# Tuning a helical minibinder against a MarR family regulator

The starting design is an 81-residue minibinder that lays two helices against a MarR family transcriptional regulator from Pseudomonadota.

Target sequence: MKPPQKGFLLITLNQSPSLWDFELIQRAMVEYELQGHYWINHFSIALDELASAGLINRIGYRLDDGEAIAKDRLLFEFALSDFGRQRMLDTGLLDGVTTND

Starting design: MSDKEIEKIIKKRNKHYNKFVKEFEKFGKVIEKLAKKAKSEKQGKKIIKRGKNALFLAILYGGLNITEDELEKVFEEVRKE

Predicted complex (target, then binder):
Amino acid sequence: MKPPQKGFLLITLNQSPSLWDFELIQRAMVEYELQGHYWINHFSIALDELASAGLINRIGYRLDDGEAIAKDRLLFEFALSDFGRQRMLDTGLLDGVTTND
Amino acid sequence: MSDKEIEKIIKKRNKHYNKFVKEFEKFGKVIEKLAKKAKSEKQGKKIIKRGKNALFLAILYGGLNITEDELEKVFEEVRKE
Repeated sequence: MKPPQKGFLLITLNQSPSLWDFELIQRAMVEYELQGHYWINHFSIALDELASAGLINRIGYRLDDGEAIAKDRLLFEFALSDFGRQRMLDTGLLDGVTTND
Repeated sequence: MSDKEIEKIIKKRNKHYNKFVKEFEKFGKVIEKLAKKAKSEKQGKKIIKRGKNALFLAILYGGLNITEDELEKVFEEVRKE
């Protein structure tokens, strides 16, 4: 069974030093077989909620030139926070995931 | 764009999620209240850790479905240890 959607975002982010919001959104939409602007916004909101809870940090930014989501959208680069990583470890969210990249 | 301008945008985005942020703060206060009732510093730390875990799981599974009753369960479980 697939993890909850926010859990997938955290697991995915744990596998890299950082990822851009559009990269996380694309990977989530592929994983859950979702398409369209509704789902792009859905995952963007999920990332904002994770950041508001302190589970992920915004570590970079740039304006979209139109190639990622939409021209002039402010894009953010995210990294898993120490708090987020510890919550994942303590709750077992990482139990089925290796770090052997 | 300066780091201060970006911080202002981030604060504005968090303001748009104000209801979510307020609920998160409310549950933090409940966890703190329950930790003050602890019999020892060790029990207090356990209540805080387990409360944070319960809140984390609630965030993952749709946000606001955690209740004060679930946090009370954490307190009672730690107290029995």

On the binder's first helix, Arg13 forms a salt bridge with target Asp48, Asn14 hydrogen-bonds to target Ser52, and Tyr17 and Phe20 lie against target Glu49. On the second, Phe56 nestles among mostly hydrophobic target side chains, while Asn53 hydrogen-bonds to target Arg87. All structures and outcomes here are computed predictions, untested by experiment.

## I10W/F56L

Binder Ile10, on the first helix, touches target Arg58 and Phe76. Binder Phe56 contacts the target's Leu10, Leu55, Arg87, Met88, Thr91 and Leu93. This mutant enlarges the former and shrinks the latter.

It ranks worse than the start and has no reliable pose. Leucine may underfill the space, or tryptophan may crowd its neighbors.

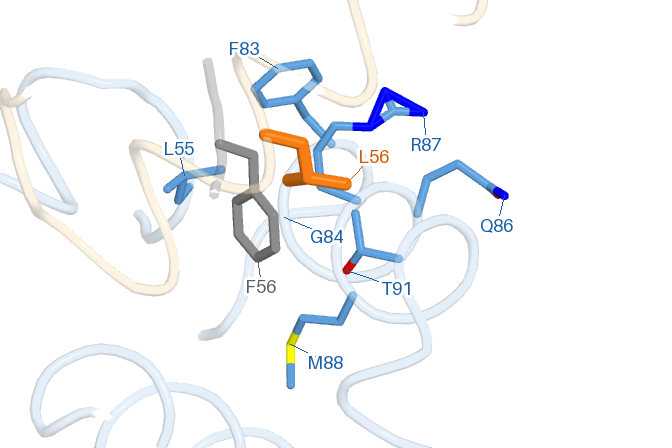
F56L overlaid on the earlier pose near target Leu55, Arg87 and Met88, with the old side chain gray, the new one orange and target residues blue. Throughout, dashed lines are the polar contacts of just the one model drawn; the text follows the consensus of the predictions, so the two can differ.

## N53W/F56Y

Binder Asn53, which bonds to target Arg87 and touches Thr91, becomes tryptophan, while the Phe56 ring gains a hydroxyl.

Computed binding goes down, and the binder's placement is uncertain. Losing the asparagine's hydrogen bond and burying a hydroxyl among nonpolar groups are both plausible costs.

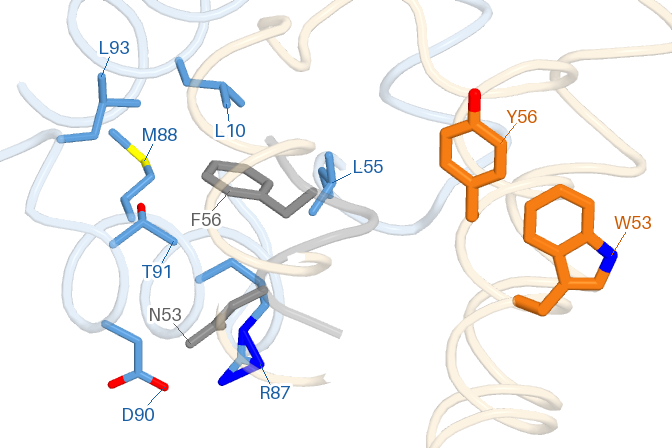
F56Y and N53W laid onto the earlier pose, with target Leu55, Arg87, Asp90 and Thr91.

## I6L/F20Y/L60V

These replacements are conservative. On the first helix, Ile6 touches target Tyr61 and Leu74, and Phe20 touches target Glu49. On the second, Leu60 meets target Pro4, Lys6 and Gly7.

The mutant ranks better and becomes the best design so far. Tyr20 reaches target Ser52 as well as Glu49, Val60 keeps only target Pro4, and Leu6 has no consistent partner. Binder Tyr17 leaves target Ile45 and gains Ala51, Ser52 and Arg58, while binder Ile10 loses its contacts. Tyrosine's hydroxyl may suit the polar surface facing position 20, though this mutant cannot separate the replacements.

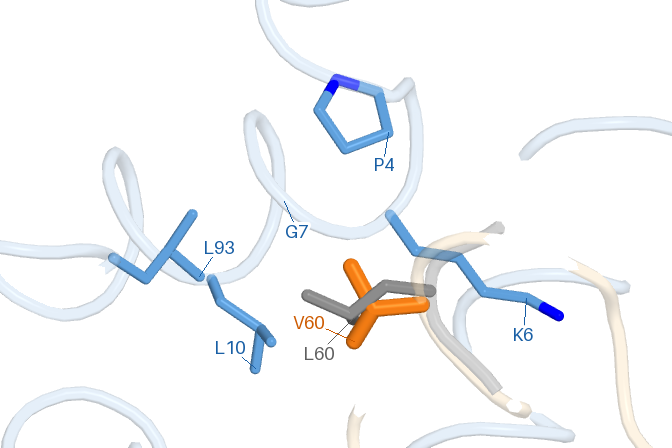
L60V beside target Pro4, Lys6 and Gly7.

## F24V/F56K

Binder Phe24, resting on target Ala53 from the first helix, shrinks to valine. Lysine takes Phe56's place in the target's hydrophobic cluster.

Computed binding drops sharply, leaving no dependable pose. A charge among leucines and methionine is a likely cause, since it would shed water with little compensation.

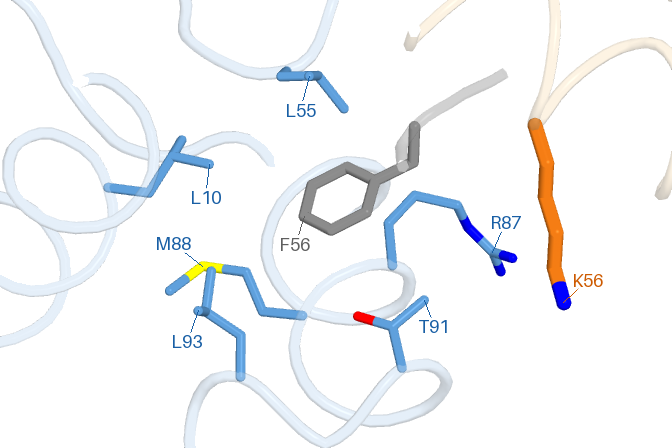
F56K on the earlier pose, among target Leu10, Leu55, Met88 and Leu93.

## Y20F/V60L

Binder Tyr20, against target Glu49 and Ser52, and binder Val60, against target Pro4, return to their starting identities. Leu6 stays.

The reversal is predicted to be deleterious. Phe20 only grazes target Glu49, although Leu60 recovers target Lys6 and Gly7 and Leu6 picks up target Tyr61. This suggests that Tyr20, Val60 or both contributed to the earlier gain, and that a side chain with more neighbors need not make a better design.

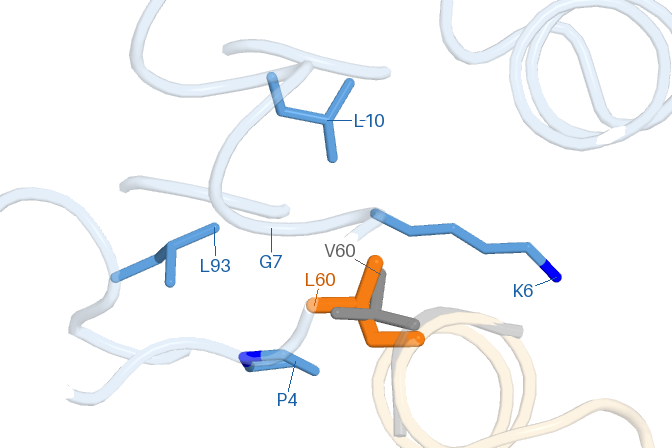
V60L next to target Pro4, Lys6 and Gly7.

## K49Q/F56V/Y61E

Along the binder's second helix, Lys49 touches target Asp90, Phe56 fills the hydrophobic cluster, and Tyr61 leans on target Pro4. They become glutamine, valine and glutamate.

This mutant ranks far worse than the best design so far. Its contacts are uncertain, but removing both rings probably strips away much of this helix's packing surface.

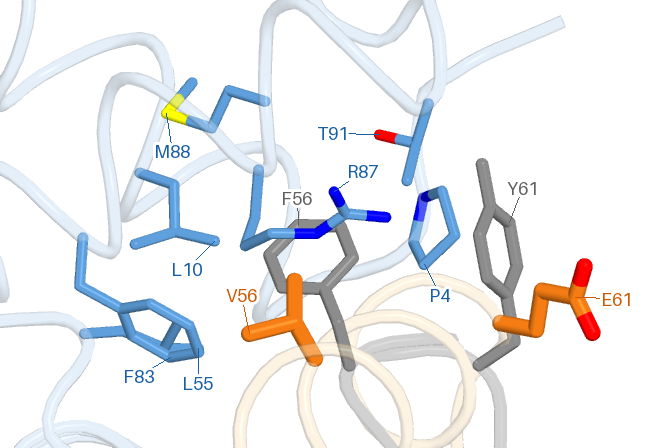
F56V and Y61E with target Pro4, Leu55, Arg87 and Met88.

## V21H/F56M

Histidine replaces binder Val21, which meets target Ser52 from the first helix. Methionine replaces Phe56 in the cluster.

Computed binding falls, and no clear pose emerges. Methionine is hydrophobic but flexible, so it may imitate a flat ring poorly. Histidine could also be too large for its site.

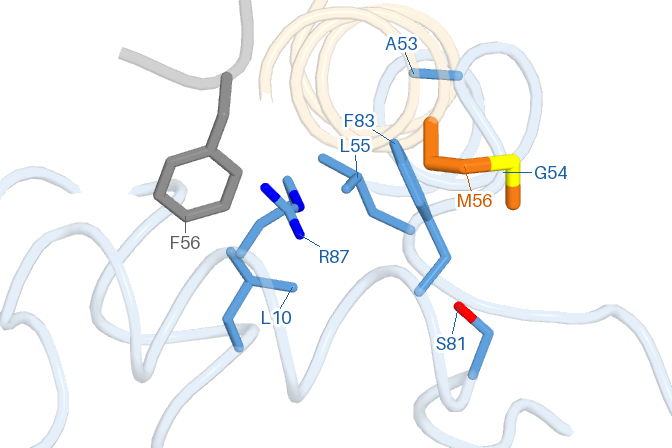
F56M superimposed on the earlier pose, near target Leu10, Leu55, Phe83 and Arg87.

## F24M/F56V

The binder's rings at Phe24, on target Ala53, and Phe56, in the cluster, give way to methionine and valine.

The pair is predicted to be strongly deleterious, with no trustworthy placement. Both newcomers are nonpolar, which suggests that hydrophobicity without a suitable size and shape is insufficient.

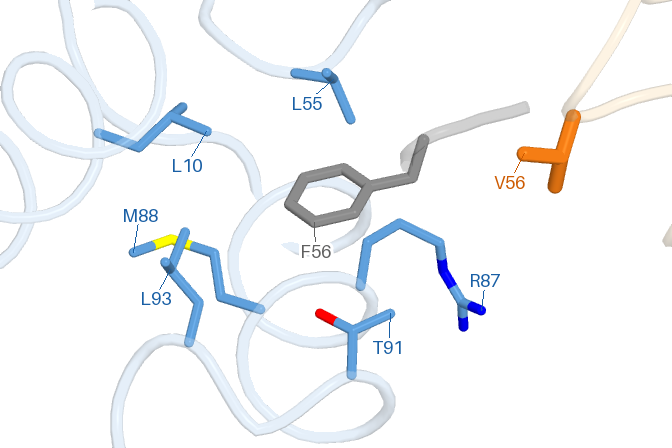
F56V on the earlier pose, with target Leu10, Leu55 and Met88.

## R13L/K49N/F56E

Binder Arg13 pairs with target Asp48 and lies against Leu74 and Phe76, close to the target's like-charged Arg58. It becomes leucine, while Lys49, on target Asp90, becomes asparagine and Phe56, in the cluster, becomes glutamate.

The result ranks far worse and cannot be placed reliably. Losing the salt bridge and putting an acid into a hydrophobic site could undermine both helices at once.

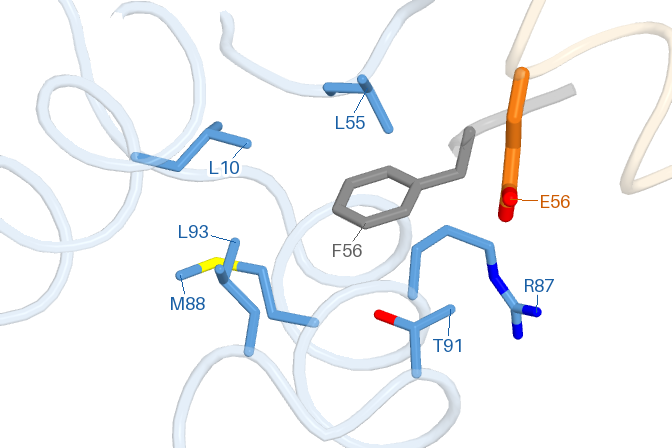
F56E overlaid on the earlier pose amid target Leu55, Arg87 and Met88.

## K49Y/F56T

Tyrosine replaces binder Lys49 beside target Asp90, and threonine replaces Phe56 in the cluster.

Computed binding goes down, with the pose unresolved. Small, polar threonine probably covers less of the cluster, and a ring added elsewhere does not appear to compensate.

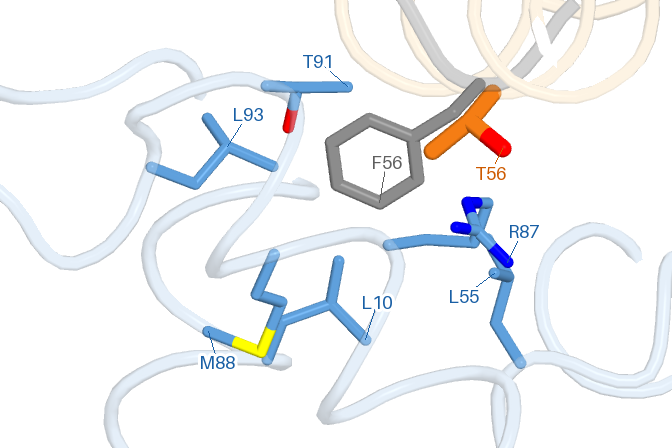
F56T with target Leu10, Leu55, Met88 and Thr91.

## F56N/Y61W

Binder Phe56 trades its ring in the cluster for an amide, and binder Tyr61, on target Pro4, grows to tryptophan.

This mutant ranks far worse. There is no credible pose to inspect, but asparagine would probably find few hydrogen-bond partners in such a nonpolar site.

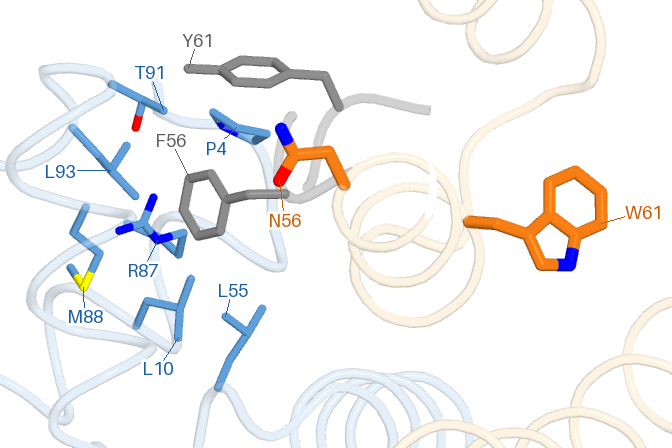
F56N and Y61W on the earlier pose, near target Pro4, Leu10 and Leu55.

## Y17A/F24V

Both replacements trim the binder's first helix, where Tyr17 covers target Ala51, Ser52 and Arg58, and Phe24 touches target Ala53.

The trimming is predicted to be deleterious. Ala17 touches target Glu49 instead, and Val24 has no lasting contact. Binder Val21 loses target Ser52, and binder Ile59 loses its backbone hydrogen bond to target Lys6. Meanwhile, binder Met1 gains target Leu74, and Leu6 gains target Tyr61 and Phe76. Such scattered changes suggest that the whole binder shifts, perhaps because Tyr17 helped seat it.

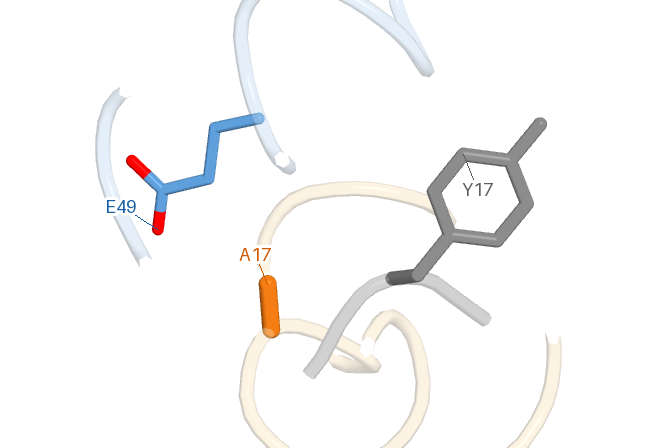
Y17A near target Glu49, with the old binder laid onto the new pose.

## R13N/L57D

Asparagine replaces binder Arg13, the partner of target Asp48. Aspartate replaces Leu57, which touches target Thr91 from the second helix.

Computed binding falls steeply, and the pose is in doubt. Asparagine cannot keep the salt bridge, and aspartate puts a charge where a nonpolar side chain was, so either could be responsible.

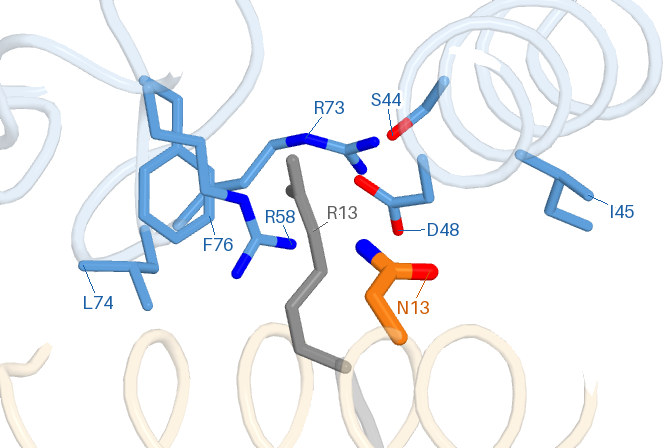
R13N set on the earlier pose, with target Asp48, Arg58, Leu74 and Phe76.

## I9R/N53E

Binder Ile9, on the first helix and currently without a stable target contact, becomes arginine. Asn53, hydrogen-bonded to target Arg87, becomes glutamate.

The mutant ranks far worse, with no convincing placement. Glutamate might seem a natural partner for target Arg87, but target Asp90 is also nearby and could repel it. The new arginine may contribute too.

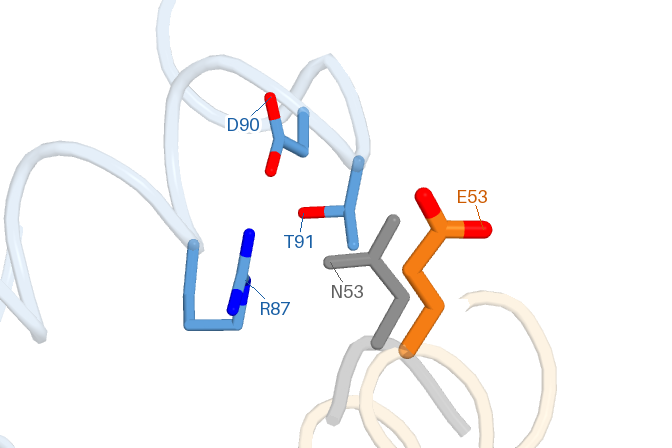
N53E beside target Arg87, Asp90 and Thr91.

## M1N/R13W/V60F

Binder Met1, in a loop that just brushes target Asp72, becomes asparagine. Aromatic rings replace Arg13, paired with target Asp48, and Val60, on target Pro4.

The combination is predicted to be strongly deleterious and yields no reliable contacts. Tryptophan gives up the salt bridge, and either ring may be too bulky.

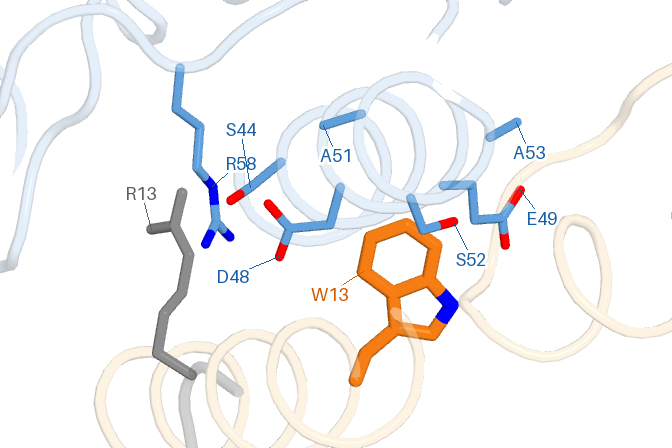
R13W on the earlier pose, near target Asp48, Glu49 and Arg58.

## F24W/I59R

Binder Phe24, on target Ala53, grows to tryptophan. Ile59, which touches target Leu55 and makes a backbone hydrogen bond to target Lys6, becomes arginine.

Computed binding goes far down, and the arrangement is unclear. Tryptophan may crowd the surface, while arginine would bring a positive charge near a leucine and a lysine.

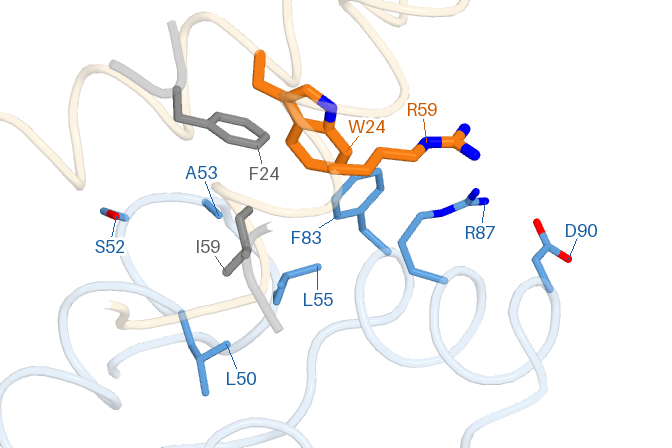
I59R and F24W overlaid on the earlier pose, with target Ala53, Leu55 and Phe83.

## F24Y/K49Y/Y61V

Tyrosines replace binder Phe24, on target Ala53, and Lys49, on target Asp90. Binder Tyr61, against target Pro4, shrinks to valine.

This mutant ranks far worse. Without a settled pose, contacts cannot explain why, though giving up an aromatic ring against proline is one possibility.

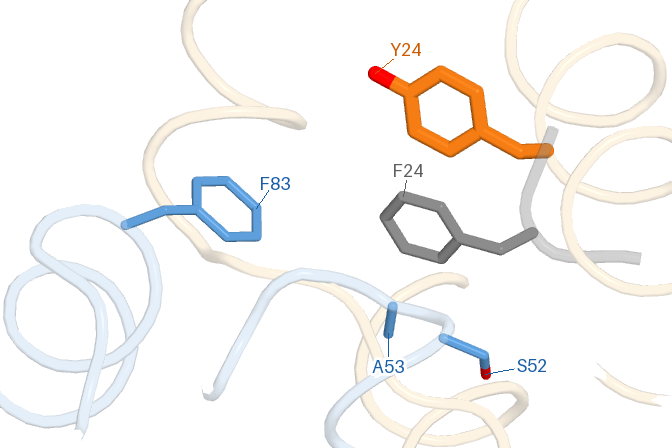
F24Y on the earlier pose beside target Ser52, Ala53 and Phe83.

## I10F/K52Y

Binder Ile10, which has no consistent partner in the best design so far, becomes phenylalanine. Lys52, lying against target Phe83 and Arg87 from the second helix, becomes tyrosine.

Computed binding goes up, and both replacements are carried forward. Phe10 reaches target Tyr61, Leu74 and Phe76, Tyr52 keeps target Phe83, and binder Asn53 gains target Asp90. Each new ring meets an aromatic target surface, so either could help. Tryptophan at position 10 appeared in a worse-ranked mutant, but that one also lacked Phe56.

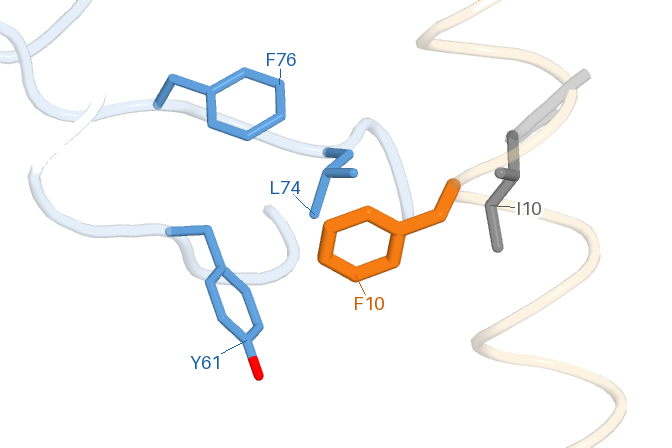
I10F with target Tyr61, Leu74 and Phe76.

## V21A/F24V

Binder Val21, on target Ser52, and Phe24, on target Ala53, both get smaller.

The pair is predicted to be beneficial and is kept. Ala21 and Val24 retain those same partners. Binder His16 gains packing against target Glu49, as does Tyr20 against its earlier target partner Ser52, while binder Val60 loses target Pro4. Smaller side chains may let the helix settle closer. F24V also appeared in worse-ranked mutants, alongside F56K or Y17A, so those companions may have caused the losses, or its effect may depend on context.

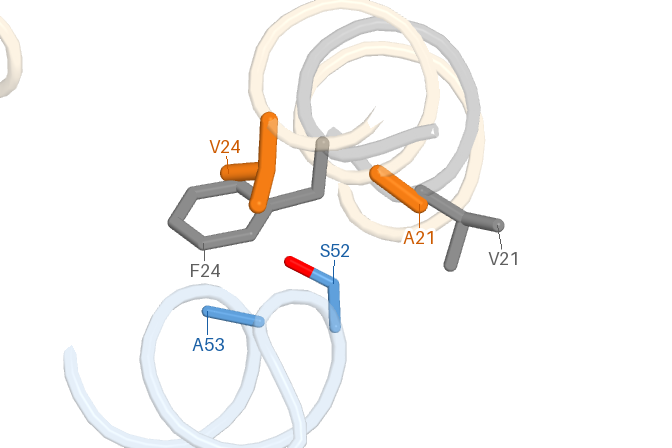
F24V and V21A facing target Ser52 and Ala53.

## The resulting design

The overall best design carries I6L/I10F/F20Y/V21A/F24V/K52Y/L60V. It ranks far better than the start, and its interface is predicted with confidence.

Final sequence: MSDKELEKIFKKRNKHYNKYAKEVEKFGKVIEKLAKKAKSEKQGKKIIKRGYNALFLAIVYGGLNITEDELEKVFEEVRKE

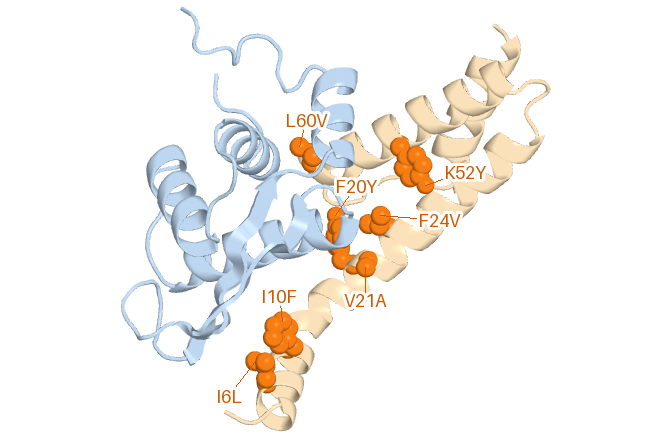
The whole final complex, with the target pale blue, the binder pale orange and side chains that differ from the start as orange spheres.

## What this target wants from a binder

On the binder's second helix, the predictions favor phenylalanine at position 56, against the target cluster around Leu10, Leu55, Met88 and Leu93. Every mutant that replaces it ranks worse or far worse, although none changes it alone. Around it, Asn53 hydrogen-bonds to target Arg87 and Asp90, Tyr52 meets target Phe83, and Leu57 covers target Thr91. Binder Ile59 and Val60 engage target Lys6, and binder Tyr61 rests on target Pro4.

On the first helix, they favor an aromatic ring at position 10 for target Tyr61, Leu74 and Phe76, and arginine at 13 for target Asp48 and Ser44. Tyrosines at 17 and 20 cover the surface around target Ser52, with Tyr20 also hydrogen-bonding to target Lys6. Binder Asn14 and His16 add hydrogen bonds to target Arg58 and Glu49, respectively. Small nonpolar residues at 21 and 24, taken together, suit target Ser52 and Ala53.

The predictions argue against giving up binder Phe56, Arg13, Asn53 or Tyr17, adding charge at binder positions 53, 56, 57, 59 or 61, and enlarging 21 or 24. Each of these warnings rests on combined replacements, so the recurring patterns at Phe56 and Arg13 deserve the most weight.